Scientist: The target is a Bacillota protein of the carbonic anhydrases/acetyltransferases isoleucine patch superfamily, with this sequence: MAYYVAEGAVIKGNITIGEDSGIWYNATIRGDSNQIAIGSRTNVQDNAVVHVSSGYLVSIGNDVTIGHGAIVHGCTVGSNTLIGMGAIILNGAVIGDNCIIGAGALVTQNTHIADGSLAFGNPAKVIRSLTPEEIRETGNNAQRYVNAAKAQLREVNCE

The starting design is a 93-residue minibinder: GSFPFSEEAKKLLKKKFDDFKILKKLFEGEQPSEEEIKEMLEKMKKKAKSPQQLAQMMQMFLFAGGVDFKLFKKAFLSVDGFNEDQFYDLIFG

Structure prediction before any mutation:
């Protein structure tokens, strides 16, 4: 079971990461006061932070994109979901499958966002349901990162 | 496709964008032309003060505005200085 860890990334504590996932440049994943579970084919992009609080674990599904500089803190993120760059997800939030959380959005504590939702703003509000094409394009992006992570792993093995 | 706009979506779009004619088309279930989208993108490119702000504006117009994805991408690629890698980086990260 292999996943990619880029230069400058920090992974410390009680962490599980599924196959074909990528932890990109300067991302910080710290499971010191609770556990962090990250599924397969999920990308945690440059400078993103995944952290916990006591009583607030992190669960991130499969095929998830955690955008550059996002903060995912003590919350649940469903599969095939995009967390836009610079978004902040706070303790106890539950984001379903097949969602898009817009860049720079703030998902406040204990907020529940249903499967297939598009949410924007600070505080984040659900705007509408995603279309099948939007859900498919989100998954395509996760696959783009799977391909990039595999390419990085092949380079290491060839040297 | 078209979808009903919530009052929250309308408020967000009106607060972020001042192109009333294009917003009215969207709220009435009509897609902007490729050229109208290009003009919006050029305004965003000039107005944005950071890559994050540009991404937020583009995501909001595309997703909250319900613009057809393929049409939006085509218009994006027609803007001088924009390319496919930037498109995916700004929209998805």

Where do they meet?

Colleague: The target's strands offer hydrophobic I100, L118, F120 and I127. Its loops supply H68, M85 and A103, and a largely polar helical stretch runs from E133 to Y145. The binder meets these mainly through helices 1, 4, 5 and 6. All structures and binding changes here are computed, not measured.

Scientist: What happens with the binder mutant L90F/F92I?

Colleague: It is strongly disfavored by the calculation. In the starting binder's helix 6, F92 rests against target L82, E137 and N141, while L90 only grazes target M85. The mutant cannot be placed reliably. Isoleucine may cover that surface less well than a flat ring, but either substitution could be responsible.

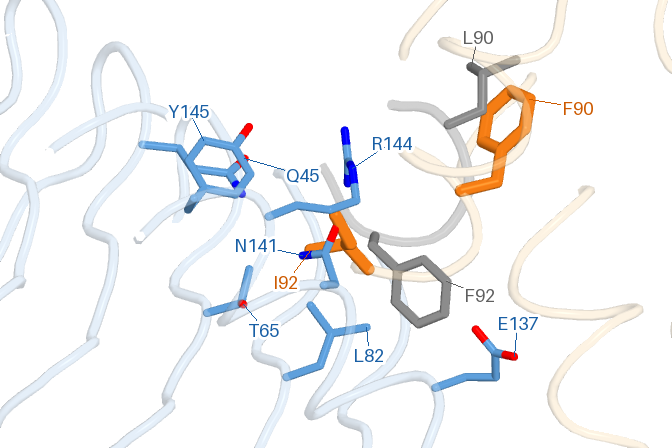
F92I and L90F overlaid on the earlier pose, with old side chains gray, new ones orange and target residues, including L82, E137 and N141, blue. The close-ups each come from a single predicted structure, whose polar contacts are dashed; only those that persist from model to model count as bonds in the text.

Scientist: And Q56K/F92M?

Colleague: Predicted binding is greatly impaired, again without a dependable pose. Binder Q56, in helix 4, normally hydrogen-bonds to the backbone of target A103. Lysine replaces that neutral amide with a charge just as position 92 loses its ring, so two parts of the interface are disturbed together.

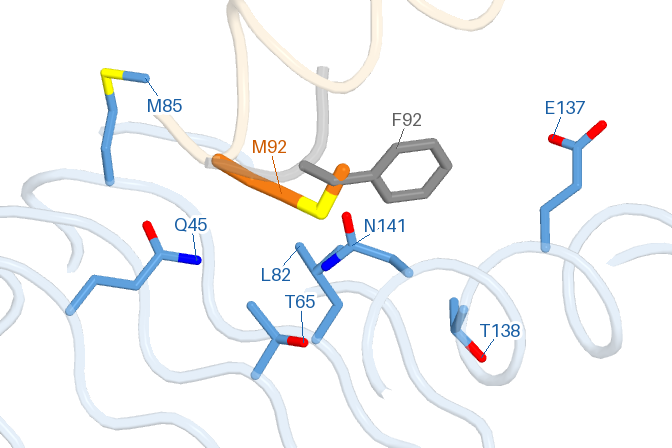
F92M near target L82, E137, T138 and N141.

Scientist: What about F69Y/K70Y?

Colleague: The calculation disfavors it heavily. In binder helix 5, F69 lies against target E137 and K70 hardly reaches target E133. Each tyrosine both contacts and hydrogen-bonds to its glutamate, so the contacts don't explain the loss. Extra hydrogen bonds may not repay the cost of taking water away from charged groups.

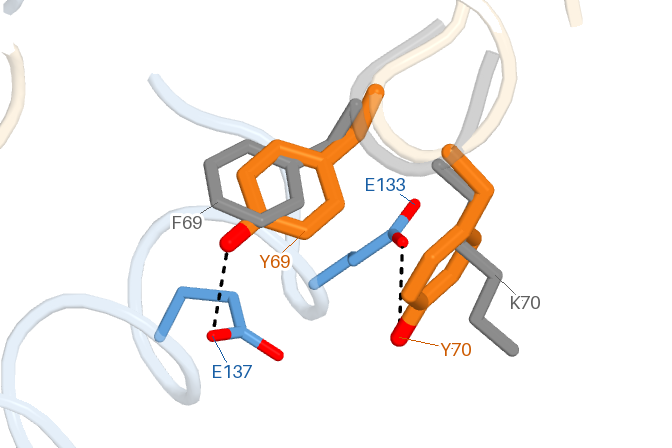
F69Y and K70Y with target E133 and E137.

Scientist: How does F69M/Y88N fare?

Colleague: It is predicted to improve binding and becomes the baseline. Binder M69 still meets target E137, and N88 in helix 6 still meets target R144, so neither contact requires a ring. Binder F92 trades target L82 for T138 and gains a backbone hydrogen bond to target N141, while binder Q59 loses its packing against target A103. The smaller side chains may let helix 6 settle differently.

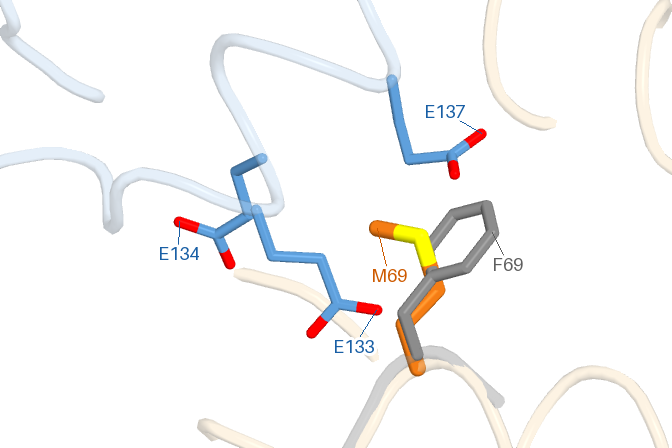
F69M beside target E133, E134 and E137.

Scientist: What does A9M/Q52G do?

Colleague: It impairs predicted binding. M9 in binder helix 1 reaches target I127 better than alanine does, but G52 in helix 4 gives up most of glutamine's contact with target M85, and binder L12 leaves target F120. Glycine may also loosen the helix.

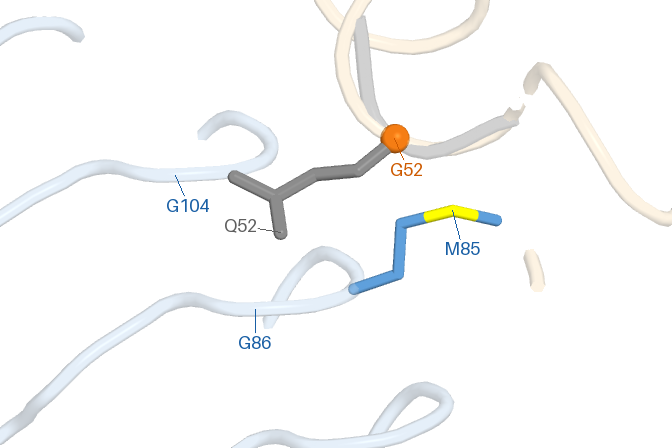
Q52G with target M85, G86 and G104.

Scientist: And E8D/F92H?

Colleague: That pair is strongly disfavored, and no reliable complex emerges. In the baseline, E8 of helix 1 touches target K125, and F92 lies along target E137, T138 and N141. Aspartate shortens the first side chain, while histidine makes the second smaller and more polar. Either could weaken the fit.

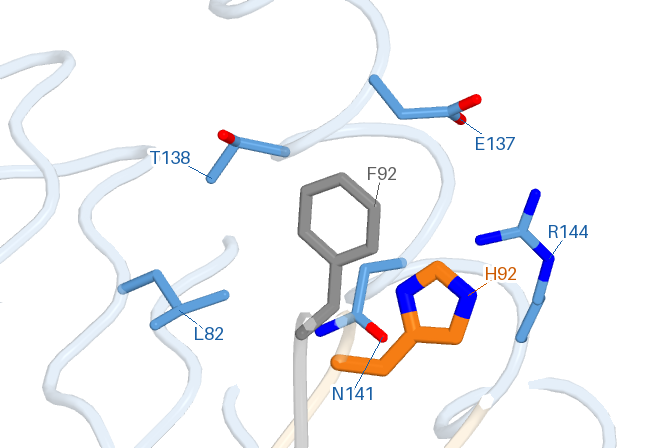
F92H near target E137, T138 and N141.

Scientist: What comes of Q52V/Q59W/N88E/F92T?

Colleague: Binding is predicted to suffer greatly, and the pose is uncertain. These binder positions normally engage target M85, A103, F120, R144 and N141, among others. Tryptophan may be too bulky to reproduce the hydrogen bond from Q59 in helix 4 to the target A103 backbone, and threonine offers far less surface than F92, but the effects cannot be separated.

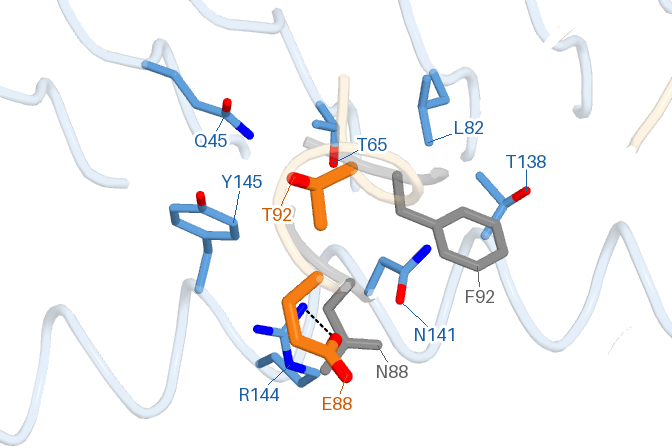
F92T and N88E near target T138, N141, R144 and Y145.

Scientist: How about M60L/F92M?

Colleague: The calculation disfavors it. L60 in binder helix 4 stays on target F120, and M92 keeps phenylalanine's partners and backbone hydrogen bond, but binder M69 loses target E137. Since methionine at 92 can support a pose here, Q56K looks more suspect in the earlier pair, although the baselines differ.

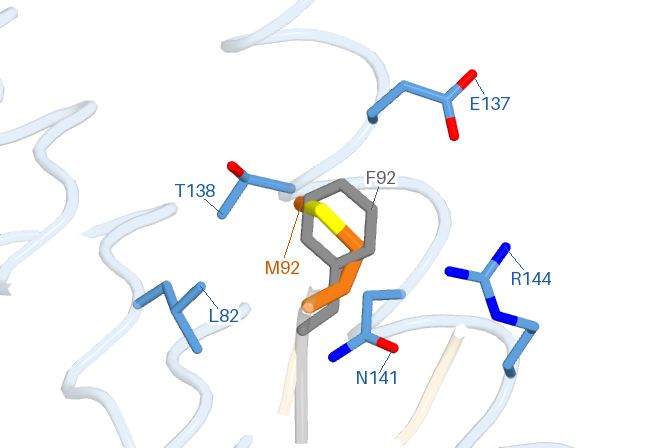
F92M with target E137, T138, N141 and R144.

Scientist: And M69I/D89P?

Colleague: A large loss of binding is predicted. Binder I69 touches both target E133 and E137, but in helix 6, P89 loses aspartate's hydrogen bond to target H68 and only brushes target M85. Proline also lacks the backbone NH that helices use, so it may distort the segment carrying binder F92.

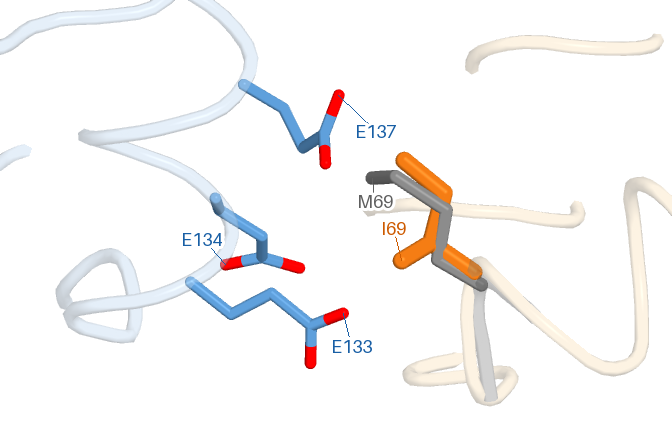
M69I beside target E133, E134 and E137.

Scientist: What happens with K16Y/D89E?

Colleague: This mutant is favored, and both substitutions enter the baseline. Binder E89 keeps the hydrogen bond to target H68 and now also packs against it, plausibly because glutamate reaches one methylene farther. Position 16 in binder helix 1 has no persistent target contact before or after, though an indirect contribution remains possible.

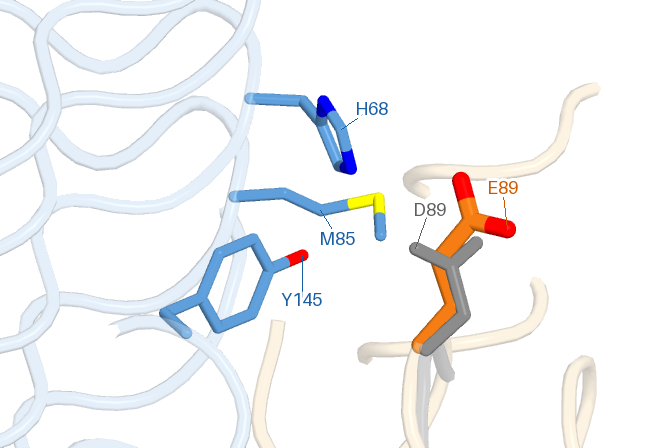
D89E with target H68, M85 and Y145.

Scientist: What about A55R/E89D?

Colleague: It is sharply disfavored, with no trustworthy placement of the binder. Aspartate at 89 supports a pose in earlier designs, so suspicion falls on arginine. A55 in binder helix 4 sits against target M85, where a long, charged side chain may not fit.

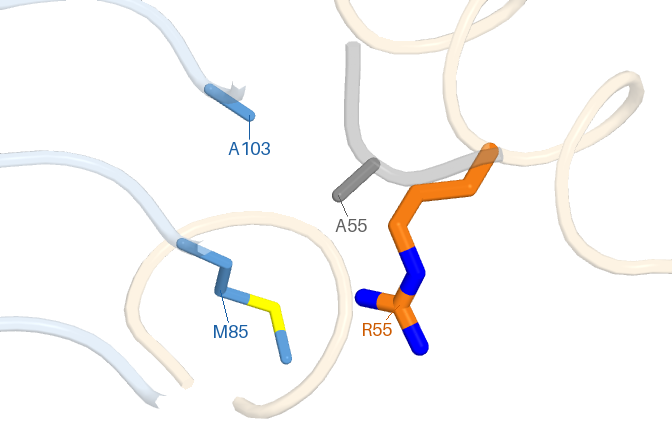
A55R near target M85 and A103.

Scientist: And M69Q/L90M?

Colleague: It is predicted to impair binding. Binder Q69 only skims target E137, which methionine lies against, and neither residue at binder position 90 holds a target contact. Methionine may suit the nonpolar stem of that glutamate better than an amide does.

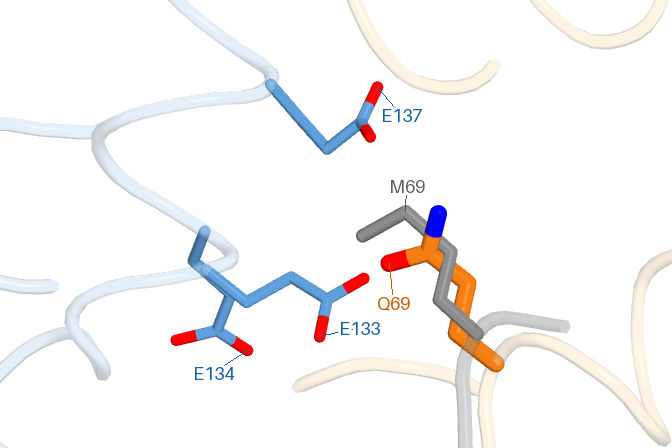
M69Q beside target E133, E134 and E137.

Scientist: How does A55S/M60I fare?

Colleague: Predicted binding improves, making this the baseline. In binder helix 4, S55 keeps target M85 and I60 keeps target F120, while Q52 gains contact with target G104. Serine is still small and isoleucine still hydrophobic, so a subtle adjustment of fit is plausible, but the contacts don't show which matters.

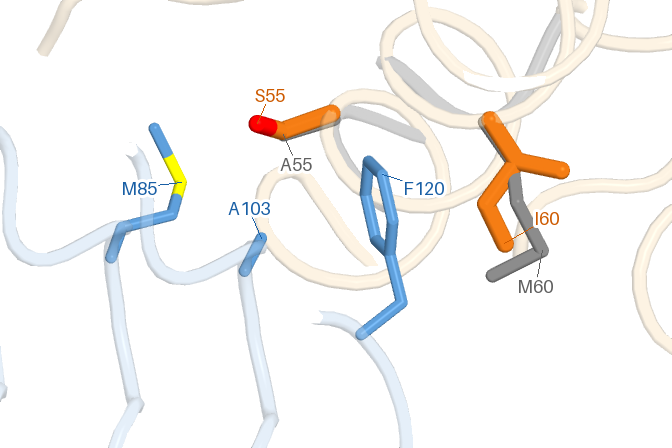
A55S and M60I with target M85, A103 and F120.

Scientist: What does Q56Y/A64I do?

Colleague: The calculation strongly disfavors it. Binder Y56 lies against target A103 and F120 but forfeits the hydrogen bond to the A103 backbone. I64, also in helix 4, turns glancing contacts with target F120 and I127 into fuller ones. Meanwhile binder L12 and F63 both lose target F120, and binder Q52 loses target G104. The added bulk seems to displace existing packing.

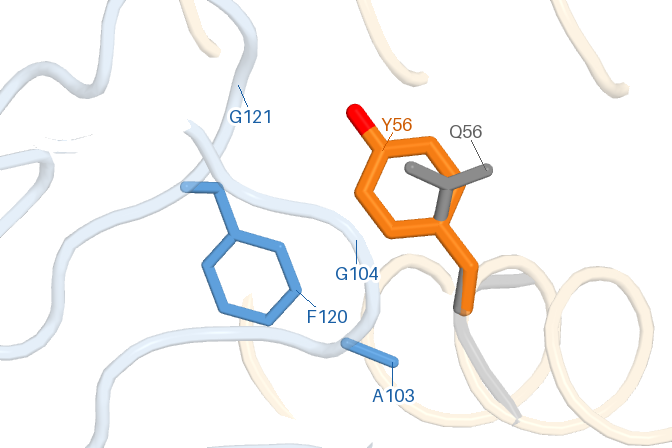
Q56Y near target A103, G104, F120 and G121.

Scientist: And Q59Y/F63Q?

Colleague: Predicted binding falls steeply, leaving no credible pose. F63 in binder helix 4 normally nestles among target I100, L118, F120 and E134, a mostly hydrophobic setting that glutamine probably suits poorly. Binder Q59 also loses the amide that bonds to target A103, so the blame may be shared.

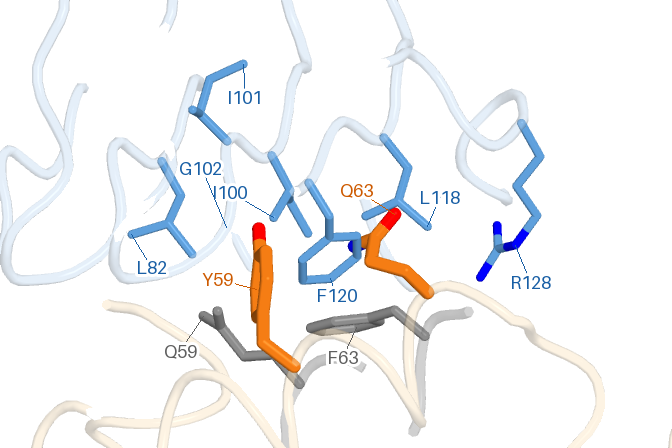
F63Q and Q59Y overlaid on the earlier pose, near target I100, L118, F120 and R128.

Scientist: What comes of E8W/A9G/F20K/G66Q?

Colleague: It is favored by the calculation, and all four join the baseline. Binder E8 by now only brushes target K125 and I127, whereas W8 lies against both, adds target G121 and hydrogen-bonds to the target F120 backbone. An indole offers a broad face and an NH donor, making it the likeliest contributor, though it isn't tested alone.

Binder G9 stays marginal at target I127, K20 in helix 2 has no lasting contact, and loop residue Q66 just reaches target R128. Binder F3 gains target S129, while binder L12 and Q52 lose target I127 and G104, respectively.

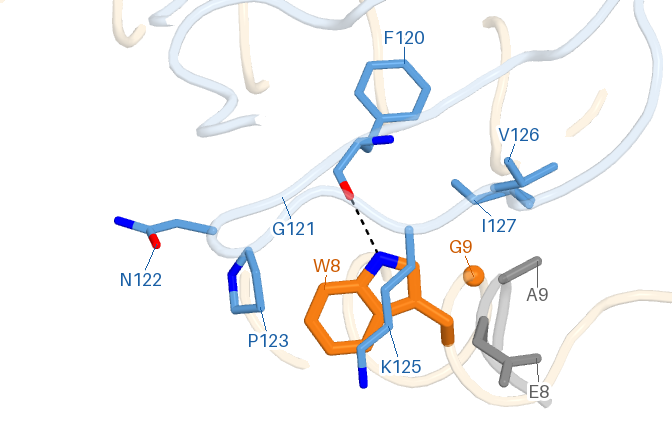
E8W and A9G with target F120, G121, K125 and I127.

Scientist: How about F3W/A64F?

Colleague: It is predicted to impair binding severely. F3, in the binder's N-terminal loop, rests on target R128, S129 and T131, and tryptophan holds none of them. Binder F64 presses against target F120 and I127, but W8 loses its hydrogen bond and L12 its packing at that same F120. As with A64I, enlarging position 64 may crowd out its neighbors.

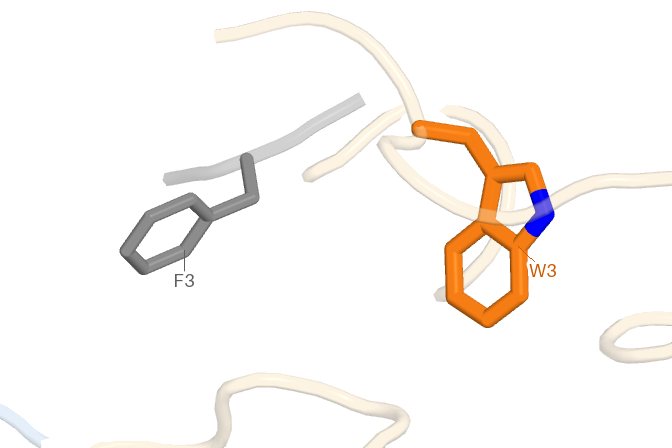
F3W, with the old binder overlaid on the new pose.

Scientist: And S55T/I60R?

Colleague: The calculation disfavors it. Binder T55 adds target A103 to its M85 contact, and R60 stays on target F120. Binder L12 and A64 gain target I127 and F120, respectively, but binder Q52 loses target G86 and binder E89 no longer packs against target H68. Placing a charge by the hydrophobic patch may be costly, though these mixed changes give no clear explanation.

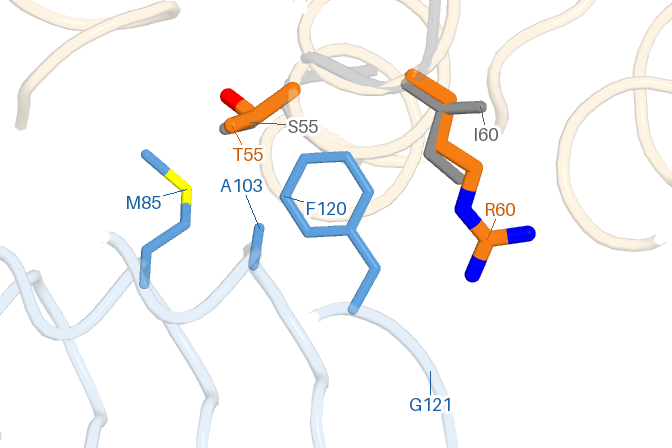
S55T and I60R with target M85, A103, F120 and G121.

Scientist: Which design comes out best overall?

Colleague: The one carrying E8W/A9G/K16Y/F20K/A55S/M60I/G66Q/F69M/Y88N/D89E. It is predicted to bind far better than the start, with a confidently modelled interface. Its sequence is: GSFPFSEWGKKLLKKYFDDKKILKKLFEGEQPSEEEIKEMLEKMKKKAKSPQQLSQMMQIFLFAGQVDMKLFKKAFLSVDGFNEDQFNELIFG

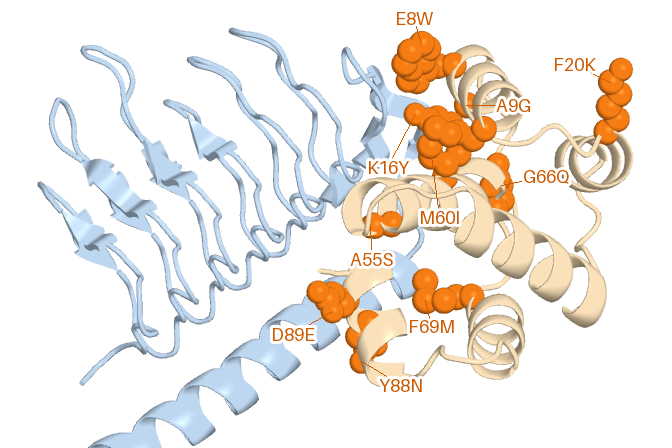
The whole final complex, with the target pale blue, the binder pale orange and side chains that differ from the start as orange spheres.

Scientist: What does this target want from a binder?

Colleague: The predictions favor hydrophobic cover around target F120, supplied by binder L12, I60 and F63, with F63 extending to target I100 and L118. At the edge of that patch, they favor tryptophan at binder position 8, combining packing with a hydrogen bond, and phenylalanine at 3. Along helix 4, they favor glutamines at 56 and 59 bonding to the target A103 backbone, with Q52 and a small residue at 55 against target M85.

On the target's helical side, the favored binder has methionine at 69 against target E137, asparagine at 88 against target R144, and phenylalanine at 92 across target E137, T138 and N141. Glutamate at 89 reaches target H68, and the backbone of binder G93 bonds to target Q45 and Y145.

Because the substitutions come in groups, preferences at single positions are inferences. Still, the predictions argue against replacing binder F63, F92 or the glutamines at 56 and 59, and against bulk at 55 or 64, arginine at 60 and proline at 89. They favor added contacts that leave the packing around target F120 and the existing hydrogen bonds intact.